A minibinder for the phage tail tube protein GTA-gp10

Target, the phage tail tube protein GTA-gp10 from Roseobacteraceae: MSARRGAIPFEVDGTTFQMRFSVNAMLAYEDKFGENFVGALREMEDKDVPDFKRLRGLFWAGVGPDQISVEEAGELISDVGFSGAVALITQAAQAAFPEAVADKADDQGNAAAGGKPREKAKAST

Starting design, a 64-residue minibinder: SRKFKNSPEFRRARRKFLRFLKRIKNEPGISNDEVFQRLYRELGGNLFFARYFFKEYLRRKRAQ

The site on the target was a hydrophobic patch formed mainly by Val23, Met26, Leu27 and Val38 on helices and by Phe97 and Pro98 on a loop. Arg20, Ser22, Glu30, Asn36 and Arg42 added polar and charged groups. The binder met this surface with its third helix, carrying Asp33, Phe36, Gln37 and Tyr40, and its fourth, carrying Leu47, Phe48, Arg51, Phe54, Lys55 and Leu58. All structures and binding effects described here were computed, and none was measured. Each variant was built on the running best, which at first was the starting design.

1. D33E lengthened an aspartate on the binder's third helix that formed a salt bridge with target Arg20, lay against Ser22 and Val23, and hydrogen-bonded to the Val23 backbone. Relative to the running best, the variant was predicted to bind far worse. It could not be placed reliably on the target. Since the charge was unchanged, the extra methylene probably put the carboxylate out of register with its partners.

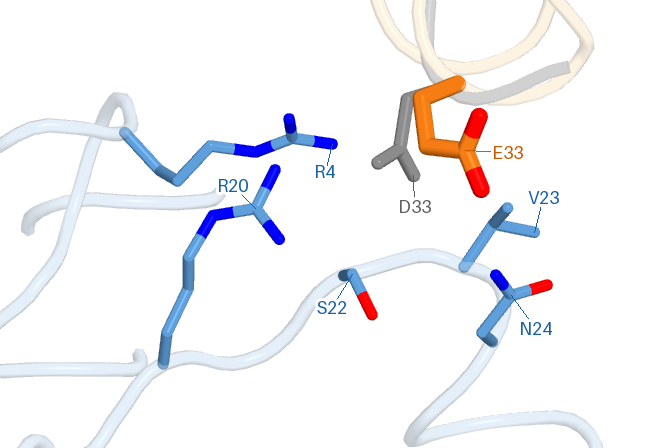
D33E overlaid on the earlier pose, with the old side chain gray, the new one orange, and target residues including Arg20, Ser22 and Val23 blue. Only one of the repeated predictions is pictured each time, with dashes for its possible hydrogen bonds; some don't hold up in repeat predictions, and the text doesn't count them.

2. F36H replaced a third-helix phenylalanine nestled against target Val23, Met26 and Phe97. Benchmarked against the running best, the variant ranked far lower for predicted binding. No dependable pose emerged. A smaller, polar imidazole was presumably a poor partner for three hydrophobic side chains.

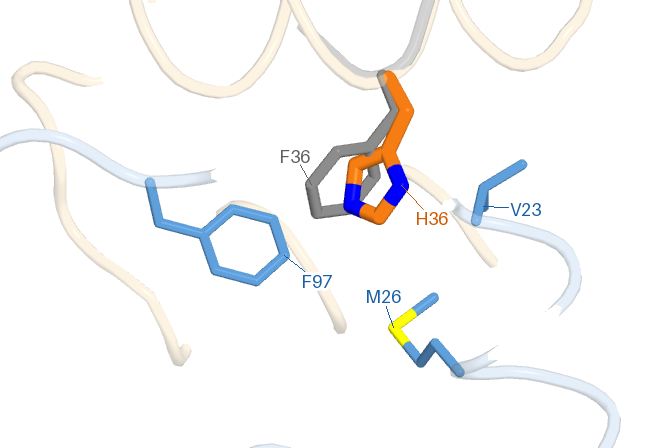
F36H overlaid on the earlier pose, beside target Val23, Met26 and Phe97.

3. F48W and F54G changed two rings on the binder's fourth helix, where Phe48 rested on target Val38 and Arg42, and Phe54 on Val23. Swapping them in was expected to leave a much weaker binder. The model found no convincing placement. Glycine removes packing and tends to destabilize helices, while tryptophan may have been too bulky, but the two effects could not be separated.

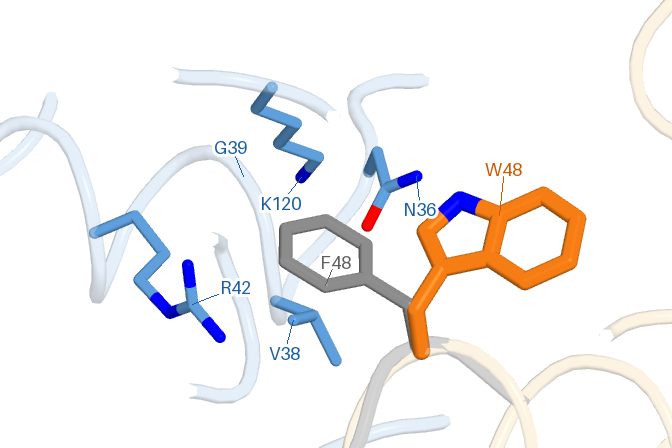
F48W overlaid on the earlier pose, near target Asn36, Val38 and Arg42.

4. R51N shortened a fourth-helix arginine that lay across target Met26, Asn36 and Val38, with a salt bridge to Glu30 and a hydrogen bond to Asn36. Compared with the running best, its computed binding was judged worse. Its position on the target was uncertain. Asparagine probably lacked the reach to cover Met26 and engage Glu30.

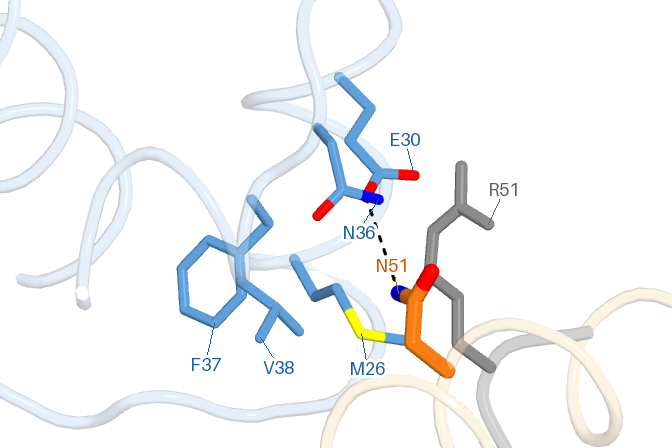
R51N with target Met26, Glu30, Asn36 and Val38.

5. N32D and F54M altered two binder residues beside target Val23, which Asn32 grazed from the third helix and Phe54 pressed against from the fourth. Relative to the running best, the pair was predicted to bind far better, and both were carried forward. The pose shifted, yet Asp32 still only grazed Val23 and Met54 took over the ring's contact. These contacts did not explain the gain, and neither substitution could be credited alone.

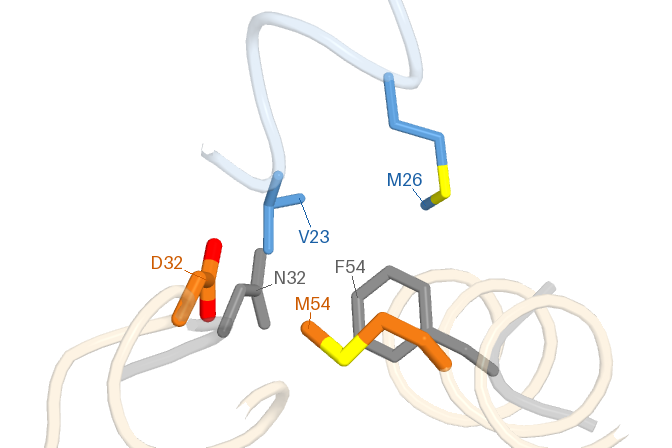
F54M and N32D with target Val23 and Met26.

6. Y40E and R41K changed neighbors on the third helix. Tyr40 lay against target Phe97 and hydrogen-bonded to its backbone, whereas binder Arg41 had no consistent target contact. Against the running best, the variant ranked far lower for modelled binding. It had no trustworthy pose. Placing a carboxylate beside Phe97 seemed the likelier cause, although R41K could have contributed.

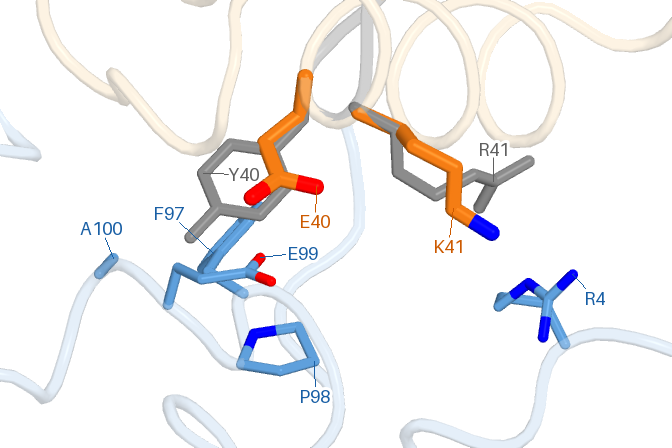
Y40E and R41K overlaid on the earlier pose, near target Phe97, Pro98 and Glu99.

7. F48E put an acid in place of the fourth-helix ring that leaned on target Val38 and Arg42. The substitution was expected to make a stronger binder, and it joined the running best. In a shifted pose, Glu48 kept contact with Val38 and gained a hydrogen bond to target Asn36. Glutamate probably suited this partly polar spot, offering methylenes to the valine and a carboxylate to the amide.

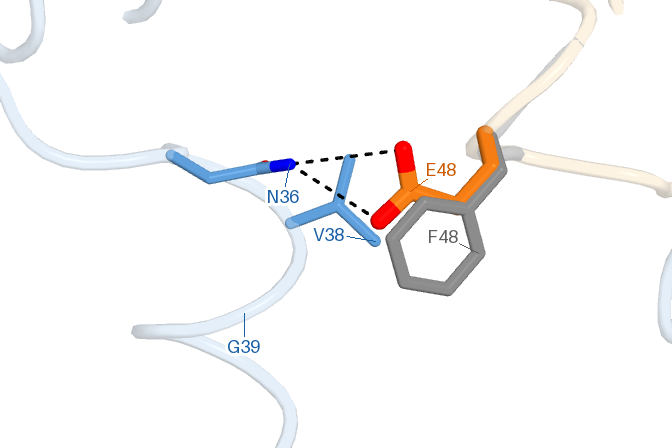
F48E near target Asn36, Val38 and Gly39, with the old binder overlaid on the new pose.

8. D33E and F36D came together on the third helix. Asp33 engaged target Arg20, Ser22 and the Val23 backbone, and Phe36 sat among Val23, Met26 and Phe97. Set beside the running best, the variant's predicted binding was judged far worse. No reliable complex emerged. D33E had already been damaging alone, and a charge in the hydrophobic seat of Phe36 was probably unfavorable too.

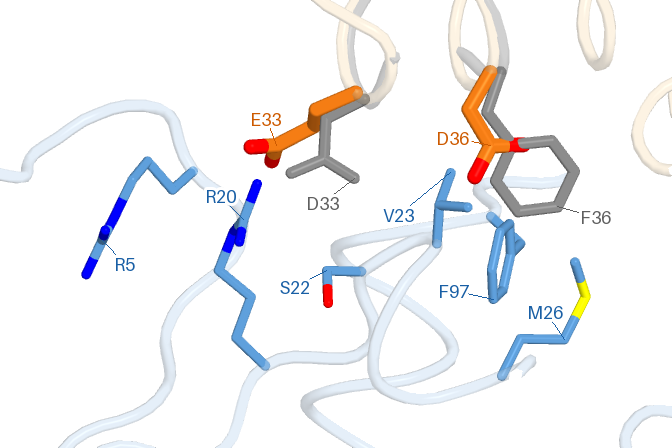
F36D and D33E overlaid on the earlier pose, near target Arg20, Val23, Met26 and Phe97.

9. L47I exchanged the fourth-helix leucine touching target Val38 and Phe97 for its isomer. Relative to the running best, it was predicted to bind far worse. Ile47 retained both contacts, but binder Gln37 lost its hydrogen bond to the backbone of target Ala96. Branching nearer the main chain may have disturbed the fit, though the contacts only partly explained so large a drop.

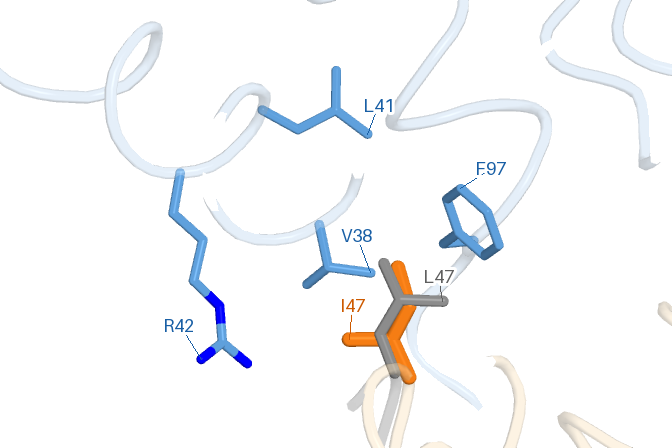
L47I with target Val38, Leu41, Arg42 and Phe97.

10. Y40W enlarged the third-helix tyrosine, which at this stage rested on target Phe97 and Pro98 and hydrogen-bonded to the backbone of both. Benchmarked against the running best, the variant ranked far lower for computed binding. The model could not settle on a pose. The indole was probably too large for the space beside this loop.

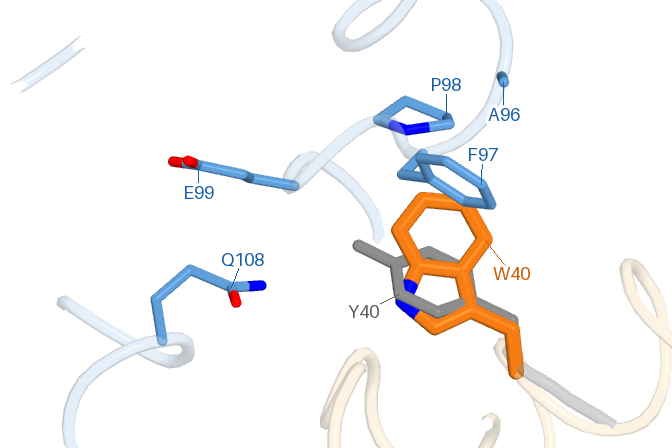
Y40W overlaid on the earlier pose, near target Ala96, Phe97 and Pro98.

11. E9M changed a second-helix glutamate with no lasting target contact, and R51D replaced the arginine that spanned target Met26, Glu30, Asn36 and Val38. Swapping in both was expected to weaken binding. Met9 made no regular contact either. In the altered pose, Asp51 kept Val38 and the hydrogen bond to Asn36, but left Met26 and brought a negative charge close to Glu30. Binder Glu48 also lost its bond to Asn36. Repulsion in place of a salt bridge was a plausible cause, though R51D was not tested alone.

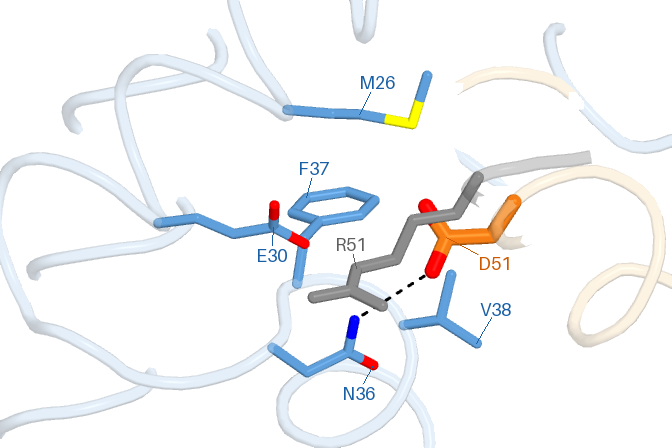
R51D with target Met26, Glu30, Asn36 and Val38.

12. E48Q and R51N turned two charged fourth-helix residues into amides. Both originals touched target Val38 and hydrogen-bonded to Asn36, and Arg51 also reached Met26 and paired with Glu30. Compared with the running best, modelled binding was judged worse. The binder moved, leaving Gln48 just brushing Val38 and Arg42, while Asn51 held Asn36 and Val38 but lost Met26 and Glu30. This again suggested insufficient reach at position 51, although E48Q may have shared the cost.

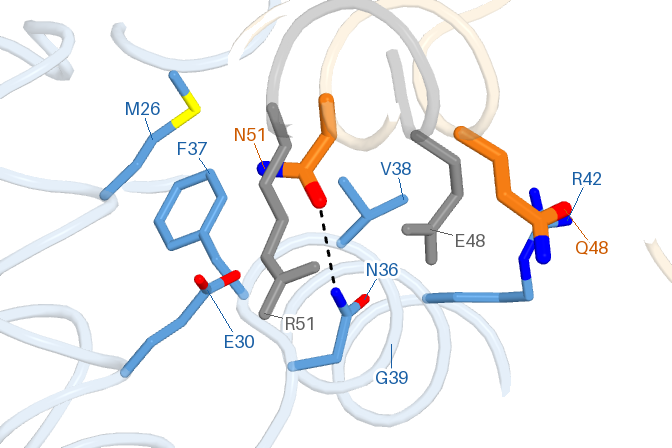
R51N and E48Q with target Met26, Glu30, Asn36, Val38 and Arg42.

13. E9D shortened the second-helix glutamate, which had no regular partner on the target. Relative to the running best, it was predicted to bind about the same, and it was not kept. Asp9 found no partner either, so a conservative change outside the interface presumably mattered little.

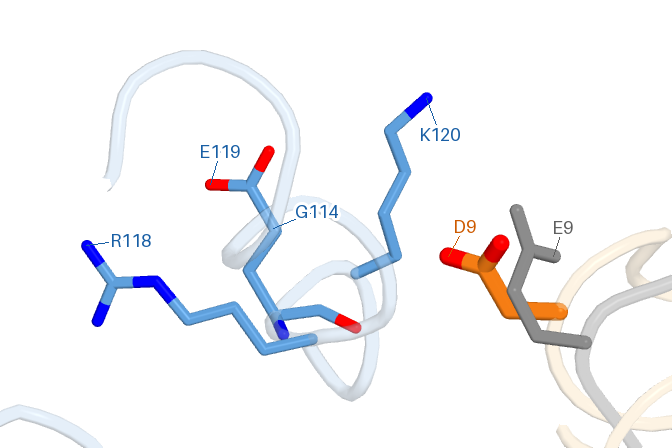
E9D with target Arg118, Glu119 and Lys120.

14. R51W put an indole in place of the arginine that covered target Met26 and Val38, formed a salt bridge with Glu30 and hydrogen-bonded to Asn36. The variant ranked higher than the running best for predicted binding and replaced it. With the pose adjusted, Trp51 lay against Met26, Leu27, Glu30 and Val38 and hydrogen-bonded to Glu30. Binder Asp32 settled onto target Val23, while Glu48 lost its bond to Asn36. Tryptophan probably added hydrophobic coverage while still giving Glu30 a donor.

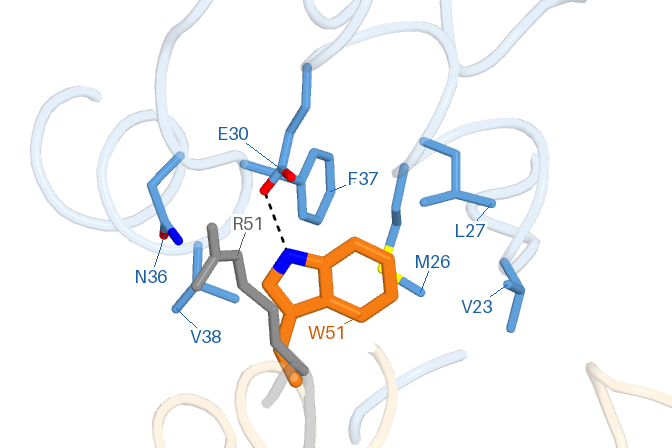
R51W with target Met26, Leu27, Glu30 and Val38.

15. Y40L replaced the third-helix tyrosine, which now touched target Phe97 and Pro98 without hydrogen bonds. Swapping in leucine was expected to leave a roughly equal binder, so Tyr40 stayed. Leu40 touched only Phe97, and a change of pose brought binder Leu47 against target Ala100. A moderately sized hydrophobic side chain seemed sufficient here, perhaps helped by that new contact.

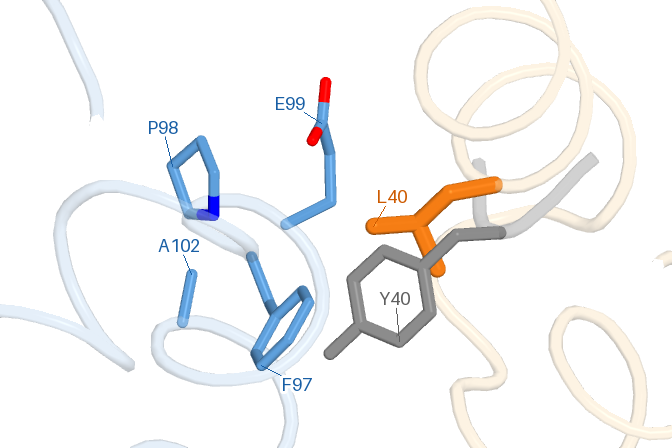
Y40L with target Phe97, Pro98, Glu99 and Ala102.

16. D33G removed the side chain that engaged target Arg20, Ser22 and the Val23 backbone, and M54L changed the fourth-helix methionine resting on Val23. Set against the running best, computed binding was judged far worse. In the shifted pose Leu54 still met Val23, but Gly33 only skimmed it and binder Asp32 no longer packed there. Losing the salt bridge and backbone hydrogen bond of Asp33 was the likeliest reason, though the substitutions were not separated.

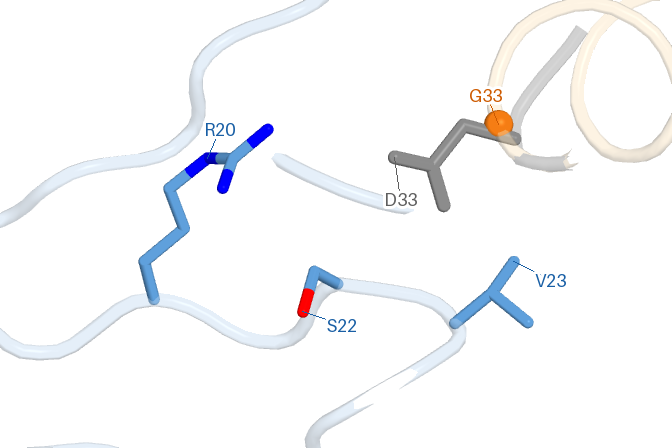
D33G with target Arg20, Ser22 and Val23.

17. E48L and K55Y removed two charges from the fourth helix. Glu48 touched target Val38 and by now formed a salt bridge with Arg42, while Lys55 paired with target Glu30. Relative to the running best, the variant was predicted to bind far worse. It could not be positioned with any certainty. Giving up both salt bridges probably hurt, but the share of each remained unknown.

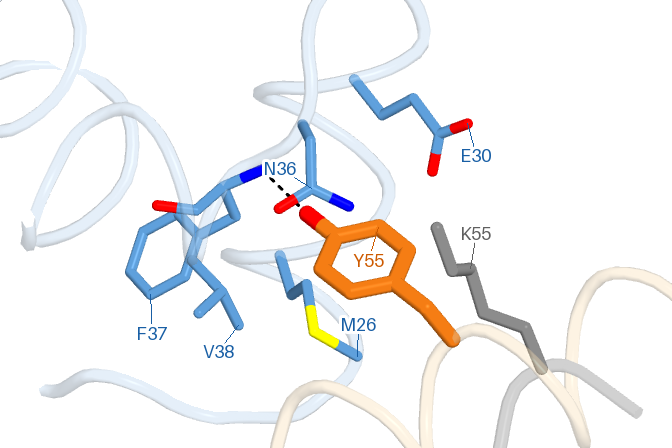
K55Y with target Met26, Glu30 and Asn36.

The overall best was variant 14, carrying N32D, F48E, R51W and F54M. Its interface was modelled with confidence, and it was predicted to bind far better than the starting design.

Final design: SRKFKNSPEFRRARRKFLRFLKRIKNEPGISDDEVFQRLYRELGGNLEFAWYFMKEYLRRKRAQ

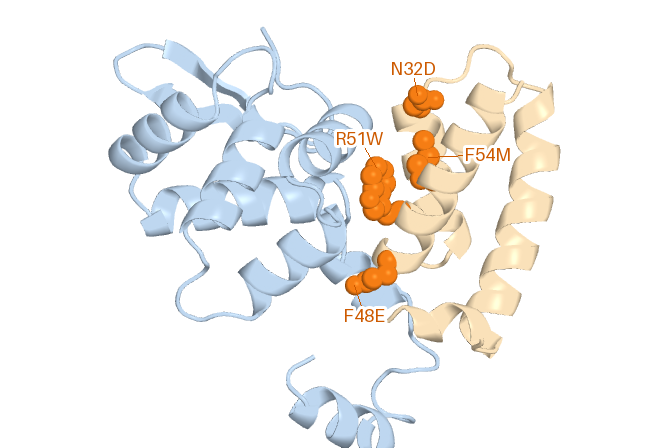
The final complex, with the target pale blue, the binder pale orange, and side chains that differ from the start as orange spheres.

The predictions favored a binder that covered the target's hydrophobic patch and matched the charges around it. On the third helix, that meant aspartate at 33 for target Arg20 and the Val23 backbone, and phenylalanine at 36 for Val23, Met26 and Phe97, with Gln37 bonding to the Ala96 backbone. Position 40 accepted tyrosine or leucine against Phe97.

On the fourth helix, they favored leucine at 47 for target Val38 and Phe97, glutamate at 48 beside Val38 and Arg42, and at 51 a large side chain able to cover Met26 and donate a hydrogen bond to Glu30, with tryptophan ahead of arginine. Binder Asp32 and Met54, both on Val23, were favored as a pair. Lys55 on target Glu30 and Leu58 on target Leu27 completed the interface, though neither was varied alone.

The predictions argued against lengthening the acid at 33, a polar residue at 36, tryptophan at 40, isoleucine at 47 and short polar residues at 51. On the weaker evidence of paired substitutions, they also disfavored glycine at 33 or 54, an acid at 40, and removing the charges at 48 and 55 together.